Biochemist: The target is a CBM6 domain-containing protein from Streptosporangiales, possibly just one domain of it: MGAVPVVGEATAAPEGYVFAYQGSPTWVLVTMTAARRPDAYEVDLTTRDGRKVKLGNMTVQDGRGTWGATIPVAVHDILVLRFHTPGRDLLARFS

The starting nanobody is: EVQLVESGGGLVQPGGSLRLSCAASGYTSGIFFMGWYRQAPGKGREFVAAIMWNGGTFYADSVKGRFTISRDNSKNTVYLQMNSLRAEDTAVYYCAAILGRNFSKEYWGQGTQVTVSS

Here is the predicted structure of the unmutated complex.
């Protein structure tokens, strides 16, 4: 299982990584290593069949932080995690 | 107080092998997630490999098949076996850990240099 990079829609430079672990429940762990402002994100997940699931709010300090959530979907059903901030979104696209 | 200590870095020829260690101390709950990141001069830190409390592993595409992360019986030490090393693997390798279920706290080691040069 590979790490999924978190990137801005307008840039390809990774600001962090998403790790998804299949279990009961499935876990999603996010590590931000080079996040730009703003420091607060609303996180959701879109499934491959188009359902959107709100996962919660993530904050970082000094461009770094970790955050986790359980999700009610299998890893293979995850299409994308979106991190909403004022002015821009970040994405982690699962293949 | 939690401390992470990396060791095992050094100079190696292309195609060679190194084994990095990261020992965590000052915590009793065990390792929830421990990973290796690397940073080459002028570049950001990039993910290399990680292992979770249940033994699940993650690898960057660039190292998959060449690097293996593992954990010893103590669960407070992880290893990164690096095989088939290439010049582009040259970097300072940092260990990072999330201990217990405190997702808002990530601990970092001081780093160990790996240099792959002919």
């Amino acid at each position: 299982m590979g790490a999924v990079p978190v990137v801005g829609e307008a840039t390809a430079a990774p600001e962090g990584y998403v790790f998804a672990y299949q279990g009961s429940p499935t876990w999603v762990l996010v590590t931000m290593t080079a996040a730009r402002r703003p420091d607060a994100y609303e996180v959701d997940l879109t499934t491959r069949d188009g359902r959107k699931v709100k996962l919660g709010n993530m904050t970082v300090q000094d461009g770094r932080g970790t955050w986790g959530a359980t999700i009610p979907v299998a890893v293979h059903d995850i299409l994308v995690l979106r991190f909403h901030t004022p002015g821009r979104d970040l994405l982690a696209r699962f293949s | 107080e939690v401390q992470l200590v990396e060791s095992g870095g050094g100079l190696v020829q292309p195609g060679g092998s190194l084994r990095l260690s990261c020992a965590a101390s000052g915590y009793t709950s065990g390792i929830f997630f421990m990973g290796w990141y690397r940073q080459a001069p002028g570049k950001g830190r990039e993910f290399v490999a990680a292992i979770m409390w249940n033994g699940g592993t993650f690898y960057a595409d660039s190292v998959k098949g060449r690097f293996t992360i593992s954990r010893d019986n103590s669960k407070n030490t992880v290893y990164l076996q690096m095989n088939s090393l290439r010049a582009e693997d040259t970097a300072v390798y940092y260990c990072a850990a999330i201990l217990g279920r405190n997702f808002s706290k990530e601990y970092w080691g001081q780093g160990t240099q790996v240099t792959v040069s002919s």

Structural biologist: Every structure here, and every gain, loss or lack of change, is a computational estimate rather than a measurement.

Biochemist: Numbering sequentially along each chain, the first trial changes the nanobody's Ile98 to Glu and Arg101 to Val, both in CDR3. What happens?

Structural biologist: The variant is expected to be a much weaker binder. Ile98 lies against the target's Leu29 and Thr66, while Arg101 has no lasting contact. The mutant cannot be placed reliably, but a charge beside leucine is plausibly costly. The start remains the parent sequence.

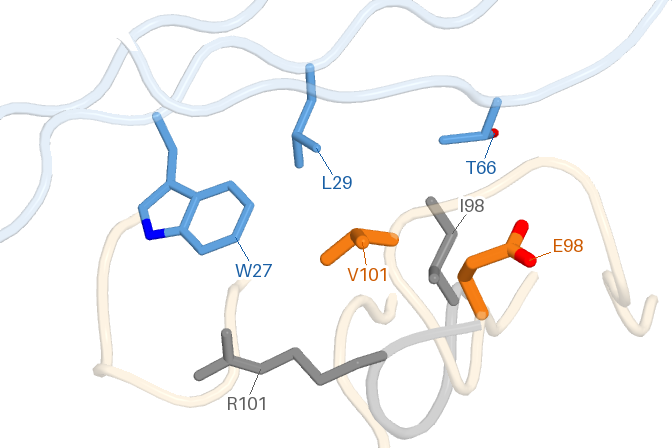
Ile98 to Glu and Arg101 to Val near target Trp27, Leu29 and Thr66, with old side chains gray, new ones orange and target residues blue. Throughout, dashed lines are the polar contacts of just the one model drawn; the text goes by what most predictions agree on, which may be fewer bonds.

Biochemist: What about Phe33 to Trp in CDR1, with Phe58 to Ser in CDR2?

Structural biologist: That underperforms in silico. Phe33 touches the target's Phe19 and Leu29, and Phe58 covers its Met1, Phe19 and Ala20. The new pose is uncertain; tryptophan may crowd one site, or serine may leave the other bare.

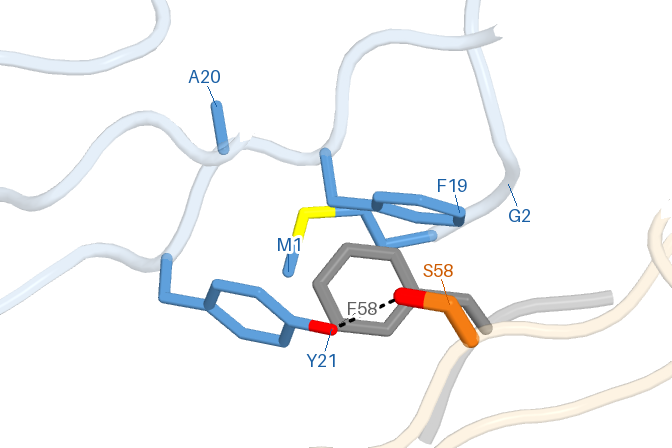
Phe58 to Ser, with target Met1, Phe19, Ala20 and Tyr21.

Biochemist: And Phe58 to Leu, with Glu106 to Asn in CDR3?

Structural biologist: These are predicted to be strongly deleterious, with no dependable pose. Leucine is hydrophobic but lacks the flat ring that meets the target's Met1, Phe19 and Ala20. Glu106's contact with target Thr66 could also suffer, so either mutation may be responsible.

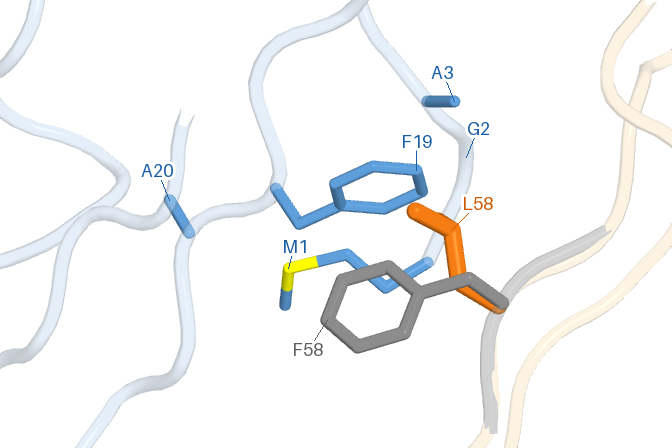
Phe58 to Leu, overlaid on the parent's pose, with target Met1, Phe19 and Ala20.

Biochemist: How do Phe103 to Gly and Ser104 to Pro fare in CDR3?

Structural biologist: They underperform badly in silico. Phe103 rests on the target's Trp67 and Gly68 and makes a backbone hydrogen bond with Thr66, which Ser104 only grazes. The mutant's placement is unresolved, but glycine removes the ring and proline restricts the backbone, possibly reshaping the loop.

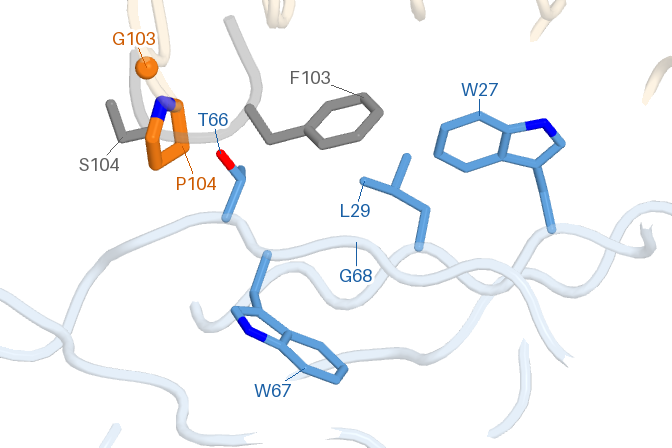
Phe103 to Gly and Ser104 to Pro, overlaid on the parent's pose, with target Thr66, Trp67 and Gly68.

Biochemist: Suppose Tyr59 goes to His in CDR2, and Phe103 to Tyr?

Structural biologist: A much weaker binder is expected. Tyr59 pairs its backbone with the target's Met1, which histidine could also do. Tyrosine's hydroxyl might fit poorly near target Trp67, but without a trustworthy pose the loss is unexplained.

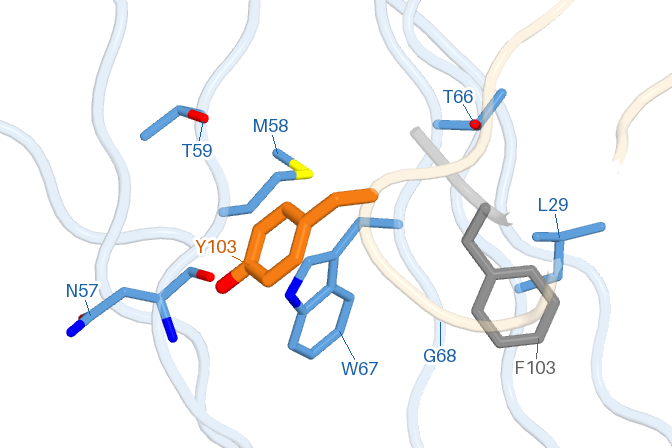
Phe103 to Tyr, overlaid on the parent's pose, with target Leu29, Thr66, Trp67 and Gly68.

Biochemist: What about Asn54 to Thr and Tyr59 to Arg, both in CDR2?

Structural biologist: The pair is predicted to be neutral. Threonine, also small and polar, preserves asparagine's hydrogen bond and packing with target Tyr21. Arg59 loses the backbone bond to Met1 and merely brushes the target's N-terminus, suggesting that bond is dispensable. The parent sequence stays.

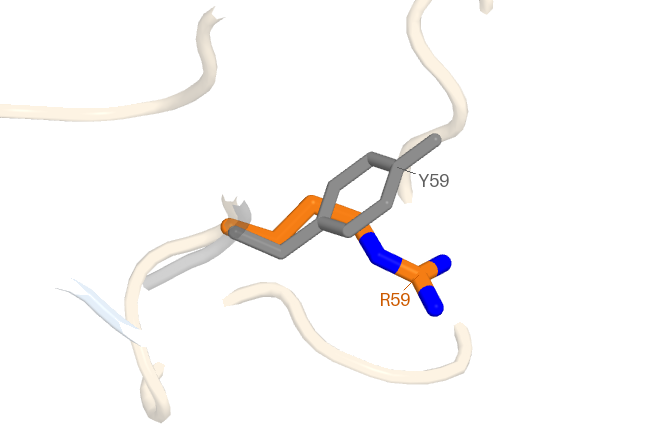
Tyr59 to Arg, with no target residue near enough to draw.

Biochemist: And Phe103 to Gln with Ser104 to Ala?

Structural biologist: This variant underperforms in silico, and its position on the target is unclear. Polar glutamine is probably a poor substitute for a ring against target Trp67 and Gly68, though losing the serine hydroxyl near Thr66 may contribute.

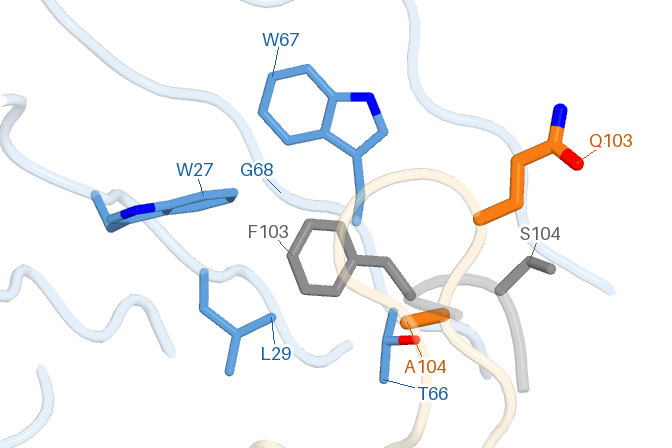
Phe103 to Gln and Ser104 to Ala, overlaid on the parent's pose, with target Thr66, Trp67 and Gly68.

Biochemist: Next, Gly100 to Ile and Glu106 to Met in CDR3?

Structural biologist: That is expected to be a much stronger binder. Met106 keeps glutamate's contact with target Thr66 and also reaches Thr31; an uncharged chain may suit their methyl groups better. Position 100 has no persistent contact either way, though isoleucine could stiffen the loop. Elsewhere, the nanobody's Ser104 gains a backbone hydrogen bond with Thr66, its Trp108 meets Thr33 and its Phe58 meets Tyr21. Both mutations enter the parent sequence.

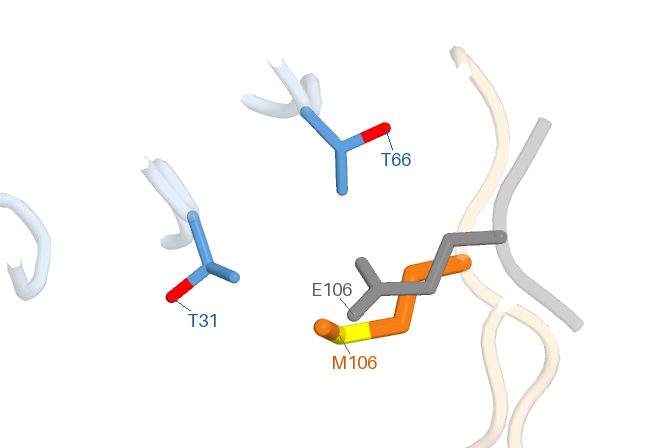
Glu106 to Met, with target Thr31 and Thr66.

Biochemist: From there, what do Met52 to Phe and Gly56 to Ala do in CDR2?

Structural biologist: They are predicted to be beneficial. Met52 contacts the target's Trp27, whereas phenylalanine spans Phe19, Trp27 and Leu29. Ala56 settles against target Tyr21, which glycine only skims, and the nanobody's Phe58 trades Tyr21 for Gly2. Fuller coverage of this hydrophobic surface may explain the gain, and both are carried forward.

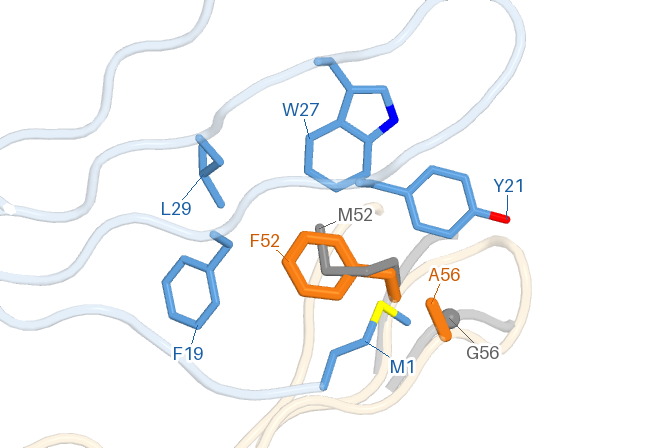
Met52 to Phe and Gly56 to Ala, with target Phe19, Tyr21, Trp27 and Leu29.

Biochemist: What about Asn54 to Phe with Phe58 to Tyr?

Structural biologist: They underperform the new parent sequence by a wide margin in silico. Phe54 touches target Tyr21 and Trp27 but gives up the Tyr21 hydrogen bond. Tyr58 gains one to the backbone of target Ala20. Meanwhile, framework Tyr37 and Phe47 lose interactions with target Tyr17, and Thr57 loses its backbone bond to Met1, so the added bulk may shift the nanobody.

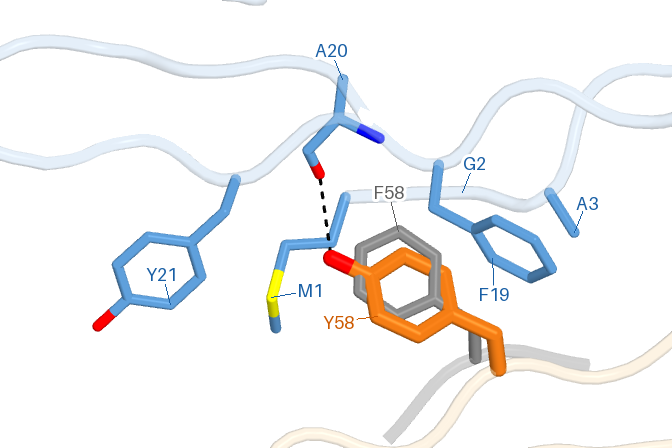
Phe58 to Tyr, with target Met1, Phe19, Ala20 and Tyr21.

Biochemist: And Asn54 to Asp with Ser104 to Thr?

Structural biologist: The prediction is strongly deleterious. Both keep their hydrogen bonds, to target Tyr21 and Thr66 respectively, so those contacts don't explain it. Burying aspartate's charge might be costly, and the nanobody also loses its Tyr37 contact with Tyr17, its Ala56 contact with Tyr21 and its Thr57 bond to Met1.

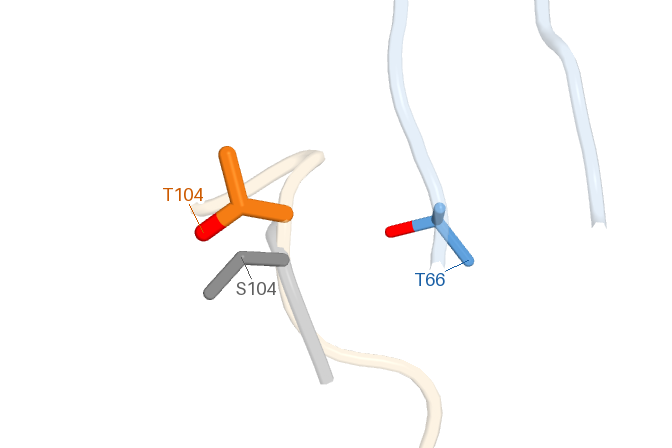
Ser104 to Thr, with target Thr66.

Biochemist: How about Phe32 to Ile in CDR1, with Phe58 to Gln?

Structural biologist: That is expected to be a far weaker binder. Phe32 sits against the target's Trp27 and Leu29, and Phe58 against its N-terminus, Phe19 and Ala20. No reliable arrangement emerges, but removing both rings probably strips away useful nonpolar packing.

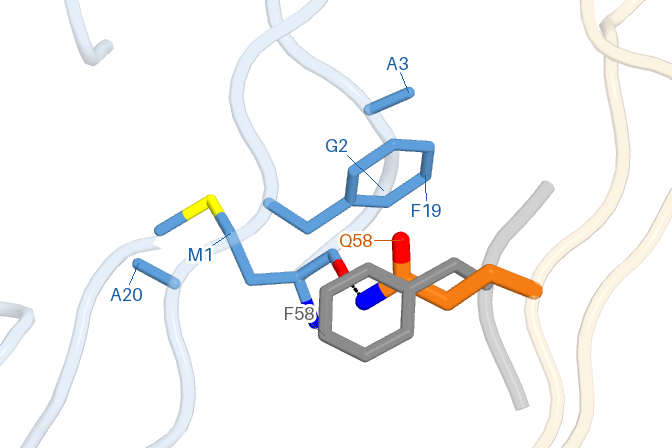
Phe58 to Gln, with target Met1, Gly2, Phe19 and Ala20.

Biochemist: What do Ile98 to His and Met106 to Thr give?

Structural biologist: They underperform severely in silico, leaving the pose in doubt. Histidine brings polarity where isoleucine meets target Leu29 and Thr66, and threonine may be too short to bridge Thr31 and Thr66 as methionine does.

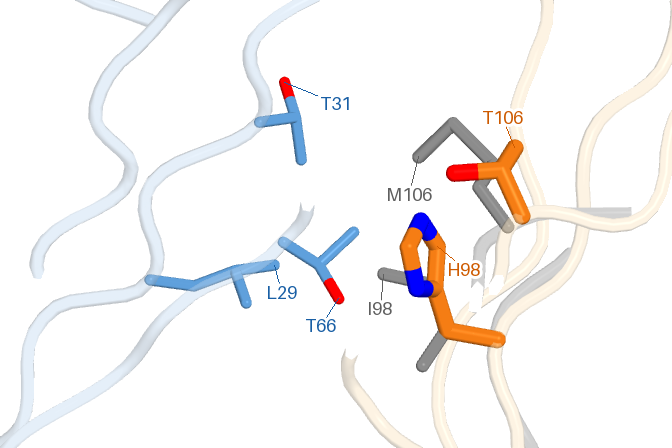
Ile98 to His and Met106 to Thr, overlaid on the parent's pose, with target Leu29, Thr31 and Thr66.

Biochemist: And Phe52 to Ser with Tyr59 to Val?

Structural biologist: These are predicted to be neutral. Ser52 gives up the target's Phe19, Trp27 and Leu29 but touches and hydrogen-bonds to Tyr21, perhaps compensating. Val59 retains the backbone bond to target Met1, though not the parent's bond to Ala3. A ring at 52 thus seems optional, but the parent sequence is unchanged.

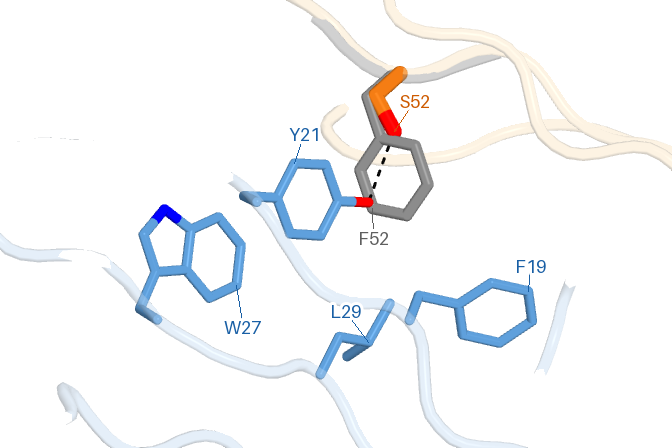
Phe52 to Ser, with target Phe19, Tyr21, Trp27 and Leu29.

Biochemist: What happens with Asn54 to Ala and Ala56 to Trp?

Structural biologist: A markedly weaker binder is expected. Ala54 cannot keep the hydrogen bond to target Tyr21. Trp56 still touches that ring, but its bulk may displace the nanobody, as framework Tyr37 and Phe47 again lose interactions with target Tyr17.

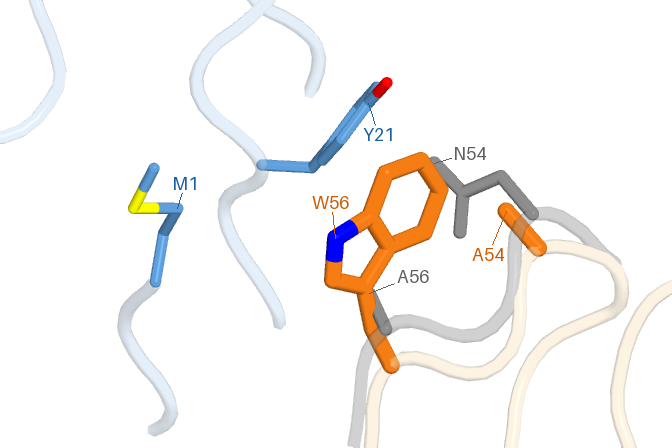
Asn54 to Ala and Ala56 to Trp, with target Met1 and Tyr21.

Biochemist: How about Thr57 to Leu in CDR2 and Lys105 to Ile in CDR3?

Structural biologist: This pair outperforms the parent sequence in silico. Leu57 keeps the backbone pairing with target Met1, and Ile105, like lysine, only grazes Thr66. The nanobody's Tyr59 even loses its bond to Ala3, so the contacts don't account for the gain. Both mutations are kept.

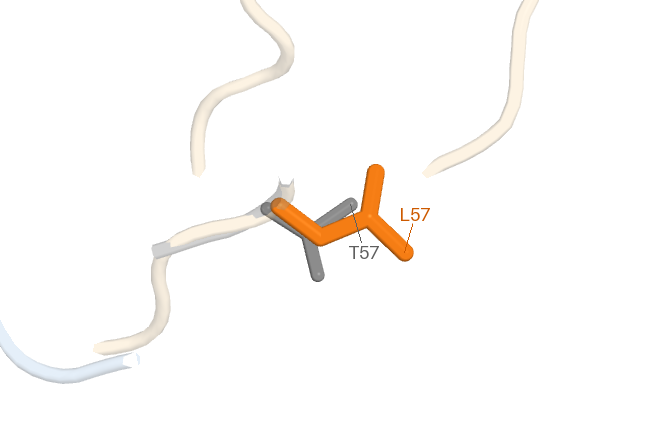
Thr57 to Leu, with no target residue near enough to draw.

Biochemist: And Phe52 to Gln with Ala56 to Val?

Structural biologist: They are predicted to be highly deleterious. Gln52 exchanges the hydrophobic contacts for packing and a hydrogen bond with target Tyr21, much as serine does. Val56 loses alanine's contact with Tyr21, and Leu57's bond to Met1 disappears. Since the serine variant is tolerated, suspicion falls on branched valine or glutamine's greater length.

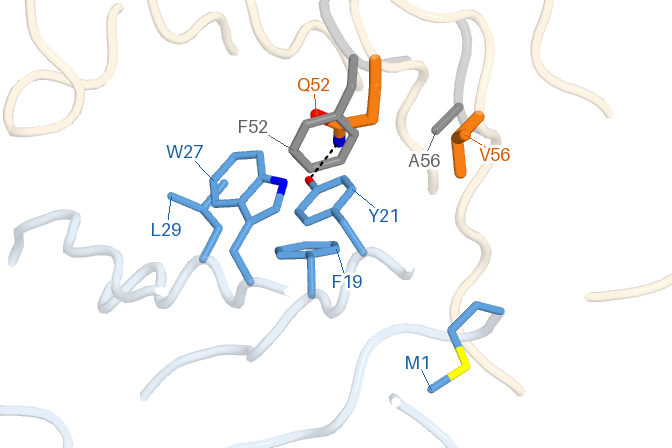
Phe52 to Gln and Ala56 to Val, with target Phe19, Tyr21, Trp27 and Leu29.

Biochemist: Which design comes out best overall?

Structural biologist: The one combining Met52 to Phe, Gly56 to Ala, Thr57 to Leu, Gly100 to Ile, Lys105 to Ile and Glu106 to Met. It has a confidently modelled interface and is expected to be a much stronger binder than the start: EVQLVESGGGLVQPGGSLRLSCAASGYTSGIFFMGWYRQAPGKGREFVAAIFWNGALFYADSVKGRFTISRDNSKNTVYLQMNSLRAEDTAVYYCAAILIRNFSIMYWGQGTQVTVSS

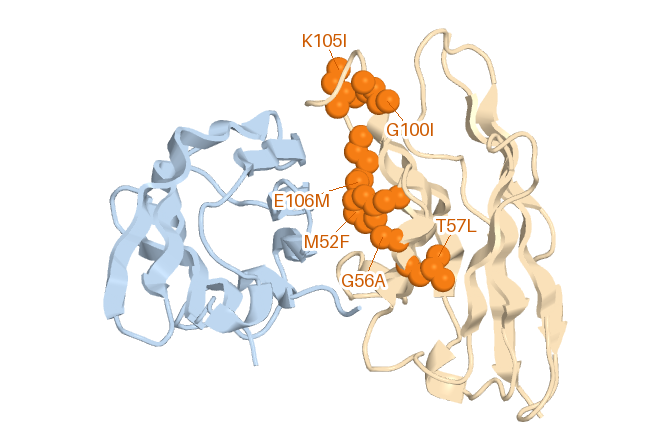
The final complex, with the target pale blue, the nanobody pale orange and side chains that differ from the start as orange spheres.

Biochemist: So what does this target want from a binder?

Structural biologist: The predictions favor broad hydrophobic coverage of its strands, although paired mutations leave individual contributions uncertain. The nanobody's Phe32, Phe33, Phe52 and Trp53 cover the target's Phe19, Trp27 and Leu29, with serine an apparent alternative at 52. Framework Tyr37 and Phe47 hold target Tyr17. Phenylalanine is favored at 58, by the target's N-terminus and Phe19, and at 103, by its Leu29 and Trp67. Nonpolar Ile98 and Met106 suit the surface around target Thr66, to which Ser104 hydrogen-bonds.

Beside target Tyr21, the predictions favor a small, uncharged hydrogen-bonding residue at 54 and alanine at 56, while 59 seems more forgiving. They argue against charge at 54 or 98, bulk at 54 or 56, shortening Met106, and replacing Phe58 or Phe103, even with tyrosine.